User: How can a small helical binder grip a surface that mixes nonpolar side chains with charges and backbone groups that would otherwise bond to water? The target is a ribosomal protein L7Ae family protein from Clostridia.

Target sequence: MKDNFLQFLALTKGAGKLIEGYNKCEEKIKHGKVFLCILSKSLSENSYKKFKNLCEKKNIKYIYDYDKEELGSILGRKEINVLGVIDSNMSTRLMEIYNANQNNRG

Starting binder, 86 residues: SKRLKELKKKLAKAKSRDEKYSLLAQILLDLAEEGEPIDVKEYLDAFKTFSPYQKSYYVKFIYSLMKNAGGKPPYSYEDLKRIIFQ

Structure prediction before any mutation:
């Protein structure tokens, strides 16, 4: 089930609907439209708080999970800490998968 | 389910590659969640519209869904790749 979230997230990159990187995501959240942020647990506390506040101010949902290597590897990178999904439908499904995975752990 | 039936209707009417790409991903996810078999050959017309880059993501995605369904996947990774890239 965890693989399904990460693999569906990888599909958003294949669709051209994924913003990758701390600075690019910050810019896109401030000046564009992002529907879902993925924030790595590897982020410093200050960086997490920055993106949490920015997302909340813009009414953007976010997931605080996965380490930077997990996120990086499914995207063909060594690591990455911040991702932004710019498609509404795919963002909704990602949240559904994530919530279902958390419930099944219960 | 109603959502699965709606998504399949939308896929049949979809005009752009981007629409087909997103719709098919959601259909496959729903099939897996409902415990329904994934008939990869049913979607060959959609795969033909995708770039090789997009097809590579789909091979990994579908294989992952098949492995997570439990038991033995009906296709090897290489056979799935051949079907999708044909």

Advisor: It has to cover the nonpolar patches while giving buried polar groups a partner. Here, binder helices 2 and 4 meet the target's F8, L11, G14 and A15, with helix 2 also reaching its R93 and I97. Every structure and binding effect described here is computed, not measured.

User: What does E33M/Y57V/M66W do to the binder?

Advisor: Predicted binding is improved, and this mutant becomes the best design so far. On helix 4, Y57 lies against the target's A10, K13 and G14, whereas the smaller valine meets L11, a natural nonpolar partner. Binder position 33 only grazes target R93 either way, and 66 makes no lasting contact. No single mutation can take the credit.

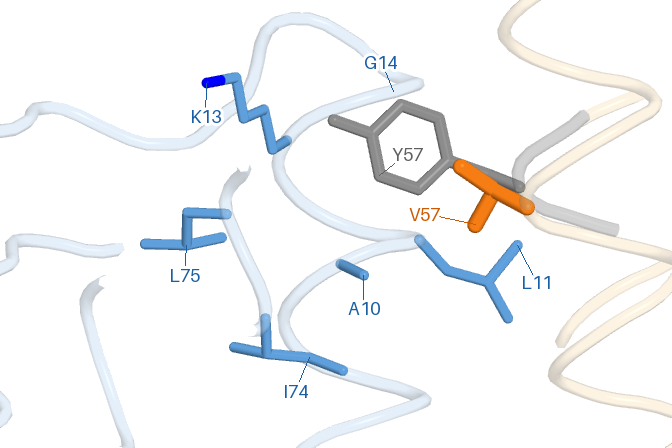
Y57->V near target A10, L11, K13 and G14, with the old side chain gray, the new one orange and target residues blue. Only one of the repeated predictions is pictured each time, with dashes for its possible hydrogen bonds; the description keeps to bonds found in a majority of the models.

User: Building on that, what about S22L/L24I?

Advisor: This is a better predicted binder, so both mutations carry forward. On helix 2, serine hardly reaches target M90, while leucine nestles against M90 and A15, plausibly covering more nonpolar surface. Position 24 stays off the interface. Binder Y53 also gains a hydrogen bond to the target's A10 backbone.

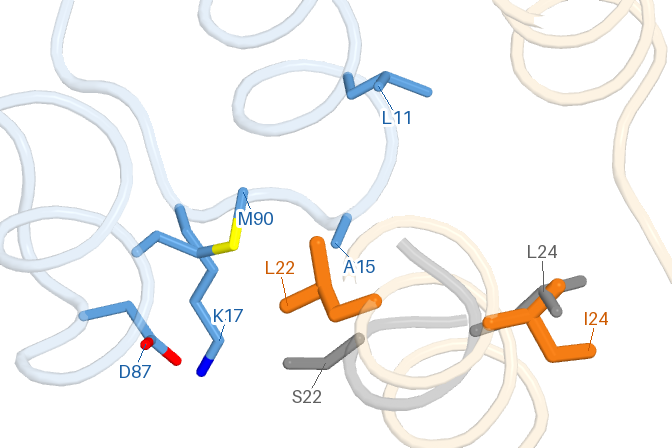
S22->L/L24->I, with target L11, A15 and M90.

User: And Q54->T, on helix 4?

Advisor: It is predicted to destabilize the complex greatly. Glutamine rests on target G14 and hydrogen-bonds to its backbone, which glycine leaves accessible. Threonine keeps neither contact, probably because it is too short.

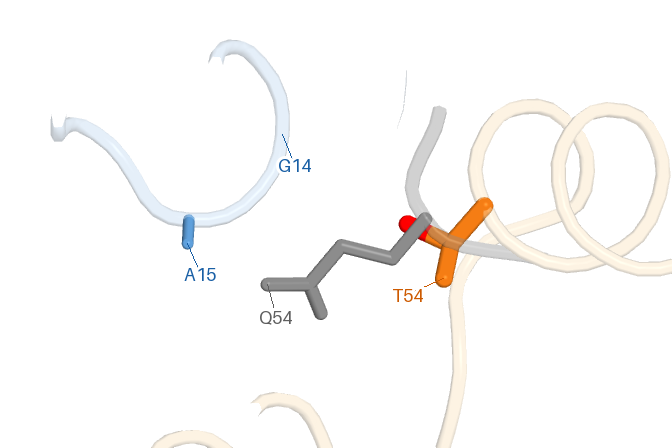
Q54->T beside target G14 and A15.

User: How does L22->H compare with the best design so far?

Advisor: It is a poorer predicted binder. Histidine still touches target M90 but gives up A15. A polar ring seems less suited than leucine to lying between these nonpolar side chains.

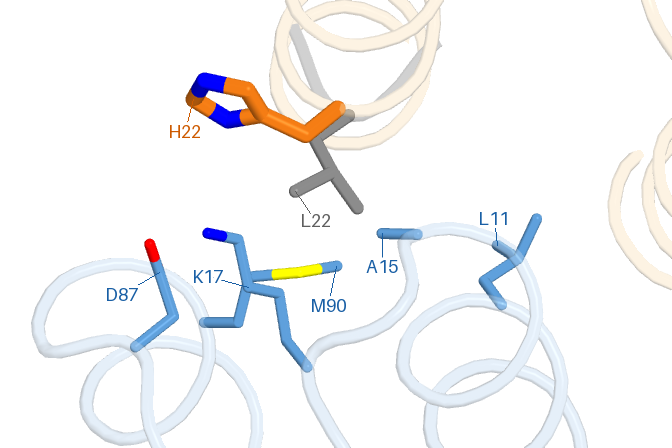
L22->H near target A15 and M90.

User: What happens with Y21->R, on helix 2?

Advisor: Predicted binding is sharply reduced. Tyrosine covers the target's L11, G14 and A15 and hydrogen-bonds to the L11 backbone. Arginine merely brushes G14 and A15, so its flexible, charged side chain apparently replaces neither the ring nor the bond.

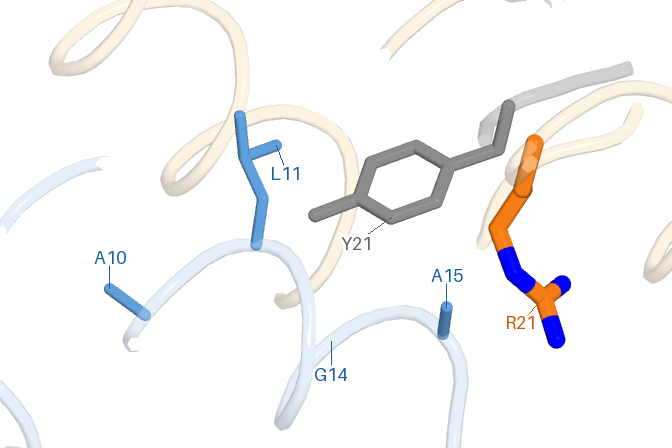
Y21->R with target L11, G14 and A15.

User: What about Q54->Y?

Advisor: The calculation strongly disfavors it. Tyrosine still lies on target G14, but the backbone hydrogen bond disappears. Since threonine loses it too, glutamine's well-placed amide probably matters more than bulk.

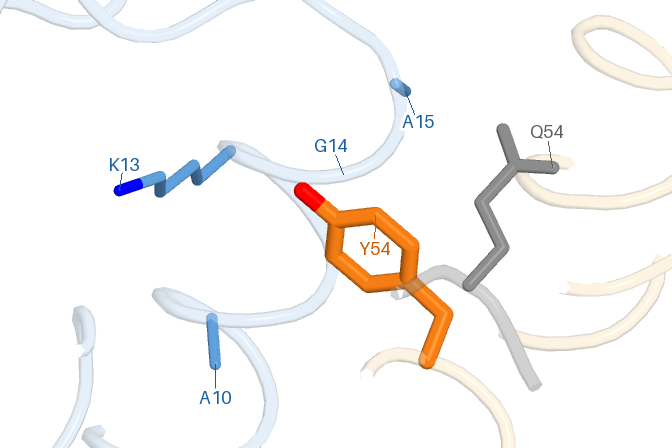
Q54->Y near target K13, G14 and A15.

User: How does Q26S/K55R/V57H fare?

Advisor: Predicted binding is reduced. Binder position 26 trades packing against target R93 for a backbone hydrogen bond with it, and 55 stays out of contact. H57 keeps target A10 but loses L11, a possible cost that this combination cannot isolate.

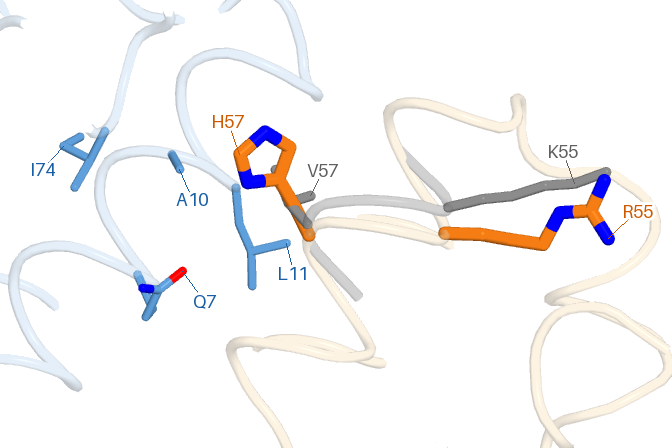
V57->H/K55->R, with target Q7, A10 and L11.

User: And L22S/V57H?

Advisor: This mutant is disfavored by the calculation. Serine loses target A15 and scarcely meets M90, while histidine again misses L11. Both remove nonpolar contacts, so either could contribute.

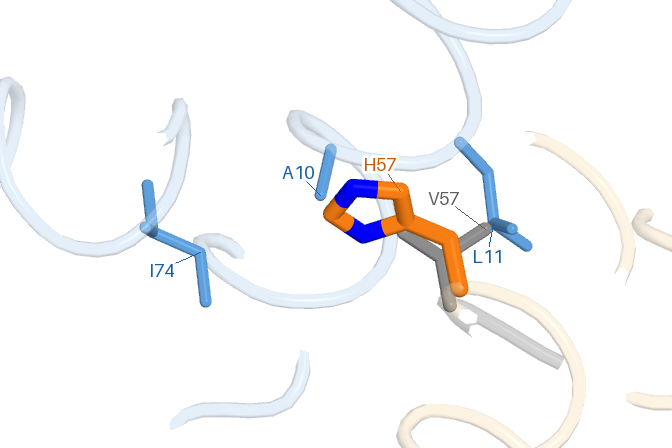
V57->H beside target A10 and L11.

User: What does Y21->F do?

Advisor: It is predicted to destabilize the complex. Phenylalanine covers the same target residues, L11, G14 and A15, but has no hydroxyl to bond to the L11 backbone. That suggests the hydroxyl contributes something beyond the ring's packing.

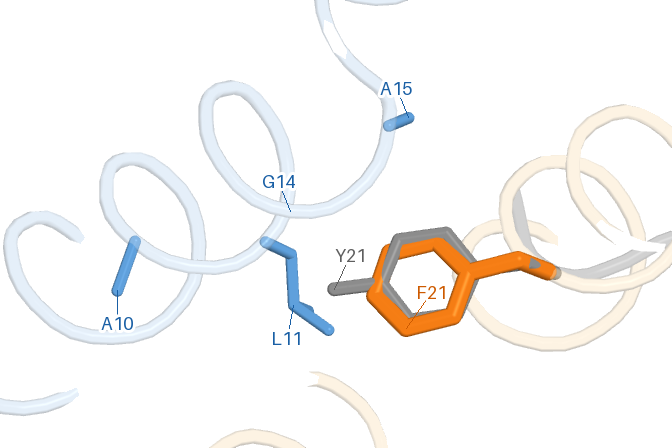
Y21->F against target L11, G14 and A15.

User: What about Q26N/L29M, both on helix 2?

Advisor: Predicted binding is essentially unchanged, and the best design so far stays. Asparagine hydrogen-bonds to target R93 where glutamine packs against it. Methionine keeps leucine's contacts with target F8 and I97 and adds N4 and R93. The added contacts bring no net gain.

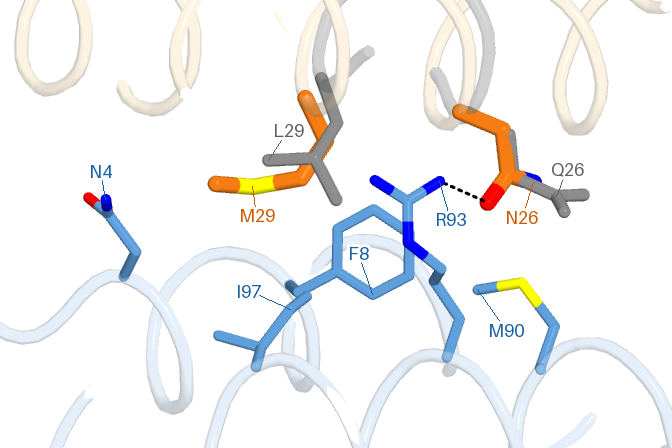
L29->M/Q26->N near target N4, F8, R93 and I97.

User: And Y21T/L29F/S64T?

Advisor: The result is a poorer predicted binder. T21 loses the backbone bond and only skims target L11, while F29 keeps I97 but leaves F8. On helix 4, position 64 switches its hydrogen bond from target N4 to Q7. Lost packing is a plausible cause, though each mutation's share is unknown.

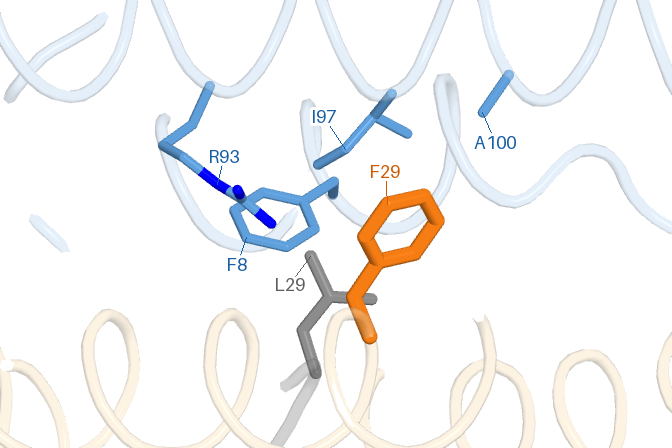
L29->F with target F8, R93 and I97.

User: What comes of A25->R?

Advisor: It is heavily disfavored by the calculation, which finds no reliable bound arrangement, so the new contacts are unknown. Alanine on helix 2 sits against target L11, and there may be no room for a long, charged side chain.

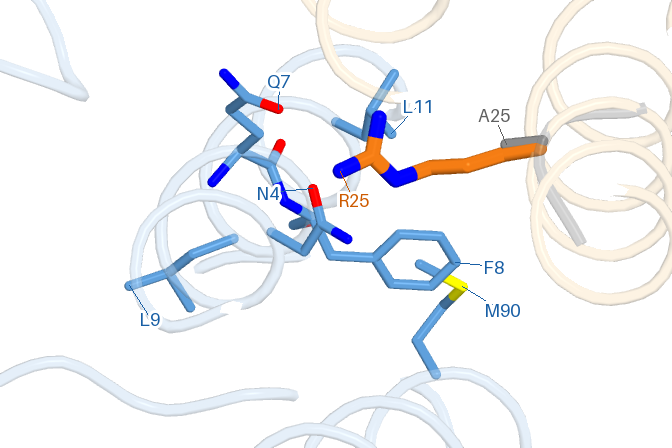
A25->R laid onto the earlier design's pose, near target F8, L11 and M90.

User: How about Y21W/L29I/Y53M?

Advisor: Predicted binding is greatly reduced. W21 retains tyrosine's contacts, including the backbone bond, and I29 keeps target F8 and I97 while adding N4. M53, however, loses tyrosine's hold on target A10, K13 and G14, and binder Q54 also lets go of G14. The damage seems to center on helix 4, but any of the mutations could cause it.

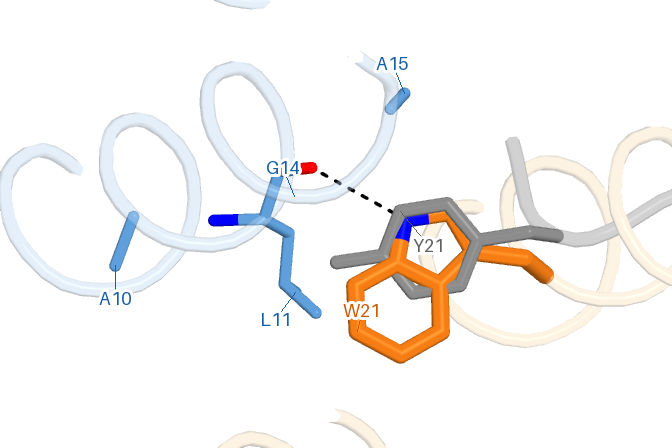
Y21->W beside target L11, G14 and A15.

User: What does L22S/D30E give?

Advisor: A much poorer predicted binder. Serine again gives up packing on target A15 and M90, while glutamate preserves aspartate's salt bridge to target R93. Binder Q54 also stops packing on G14. These contacts do not fully explain so large a drop.

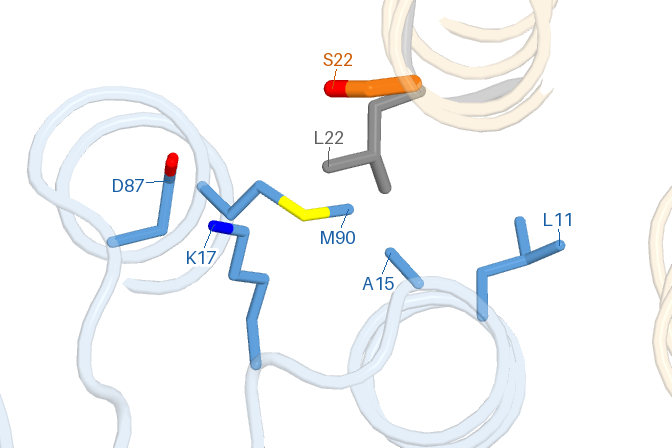
L22->S near target A15 and M90.

User: And Y21->T by itself?

Advisor: Predicted binding is reduced. Threonine touches only target A15, losing L11, G14 and the backbone bond. It has a hydroxyl, but presumably lacks the reach to place it where tyrosine does.

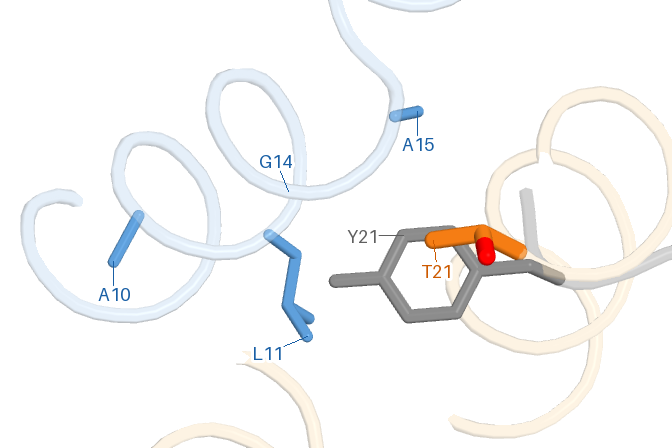
Y21->T with target L11, G14 and A15.

User: What about R3K/Q26N/V57Y?

Advisor: The calculation disfavors it. On helix 1, lysine loses arginine's salt bridge to target E96 yet remains near the like-charged R93. N26 hydrogen-bonds to target N89 and R93, and Y57 exchanges L11 for G14. The lost bridge and lost L11 contact are both candidate causes.

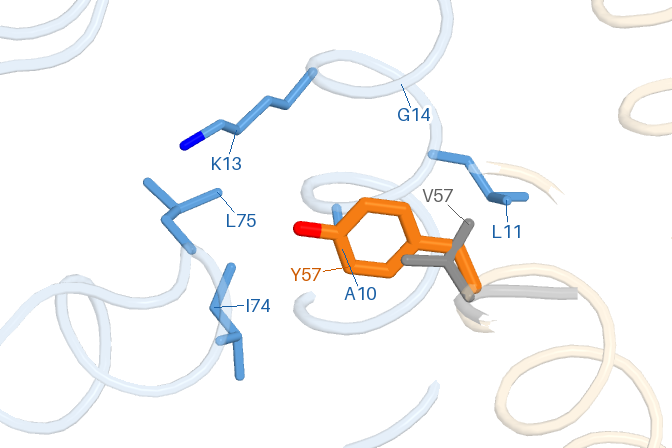
V57->Y near target A10, L11 and G14.

User: What happens with D18->Q, on helix 2?

Advisor: It is predicted to stabilize the complex and becomes the best design so far. Glutamine keeps aspartate's contact with target A15 and adds a hydrogen bond to its backbone, probably because an amide can donate one where a carboxylate cannot. Binder Y53 loses its bond to target A10, as in many disfavored mutants, so that bond appears dispensable.

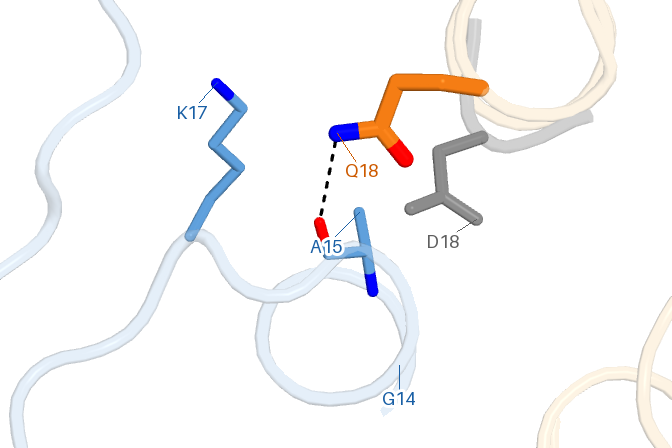
D18->Q beside target G14, A15 and K17.

User: From there, what does Y53W/V57W/F61G do?

Advisor: Predicted binding is steeply reduced. W53 keeps target K13 and G14, while W57 spreads over A10, K13, G14 and L75 but leaves L11. Glycine removes the F61 ring that covers target Q7, F8 and L11, and may also loosen helix 4. That is a likely cost, though it is not tested alone.

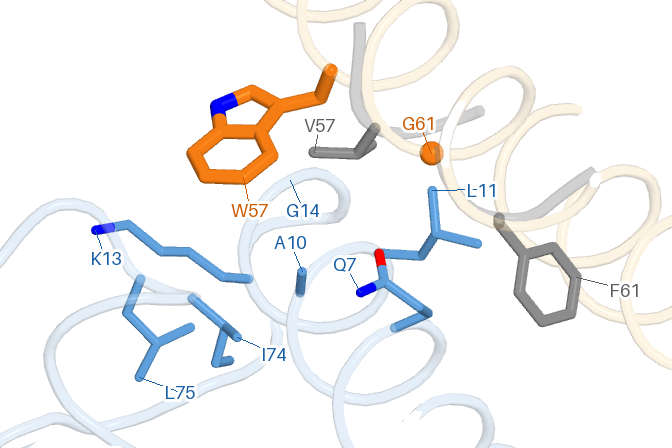
V57->W/F61->G with target Q7, A10, L11 and G14.

User: Which design is best overall?

Advisor: The one carrying D18Q/S22L/L24I/E33M/Y57V/M66W. It is a far better predicted binder than the start, with a confidently modelled interface.

Final sequence: SKRLKELKKKLAKAKSRQEKYLLIAQILLDLAMEGEPIDVKEYLDAFKTFSPYQKSVYVKFIYSLWKNAGGKPPYSYEDLKRIIFQ

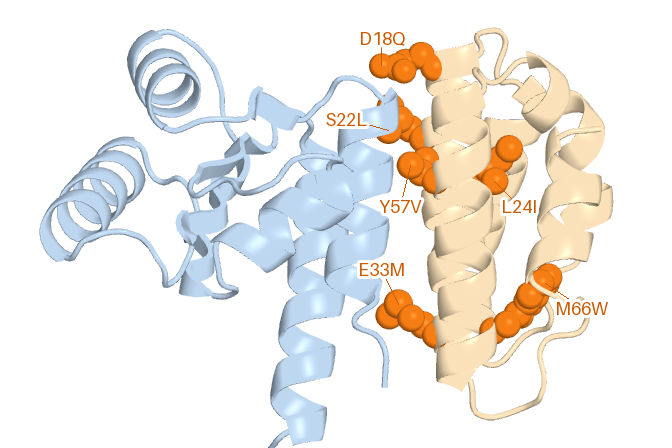
The final complex, with the target pale blue, the binder pale orange and side chains that differ from the start as orange spheres.

User: So what does this target want from a binder?

Advisor: The predictions favor nonpolar cover combined with hydrogen bonds to the target's backbone. Binder Y21, Q54 and Q18 bond to target L11, G14 and A15 respectively, so those positions suit donors with enough reach. Leucine suits binder position 22, against target A15 and M90, and small alanine suits 25.

The favored design also places binder V57, Y58 and F61 around target L11, Y53 on K13 and G14, and L29 on I97, with salt bridges from binder R3 to target E96 and binder D30 to target R93. None of these binder positions is tested alone, so their roles are less certain.

The calculations argue against arginine at 21 or 25, polar replacements for L22, and giving up the backbone bonds of Y21 or Q54.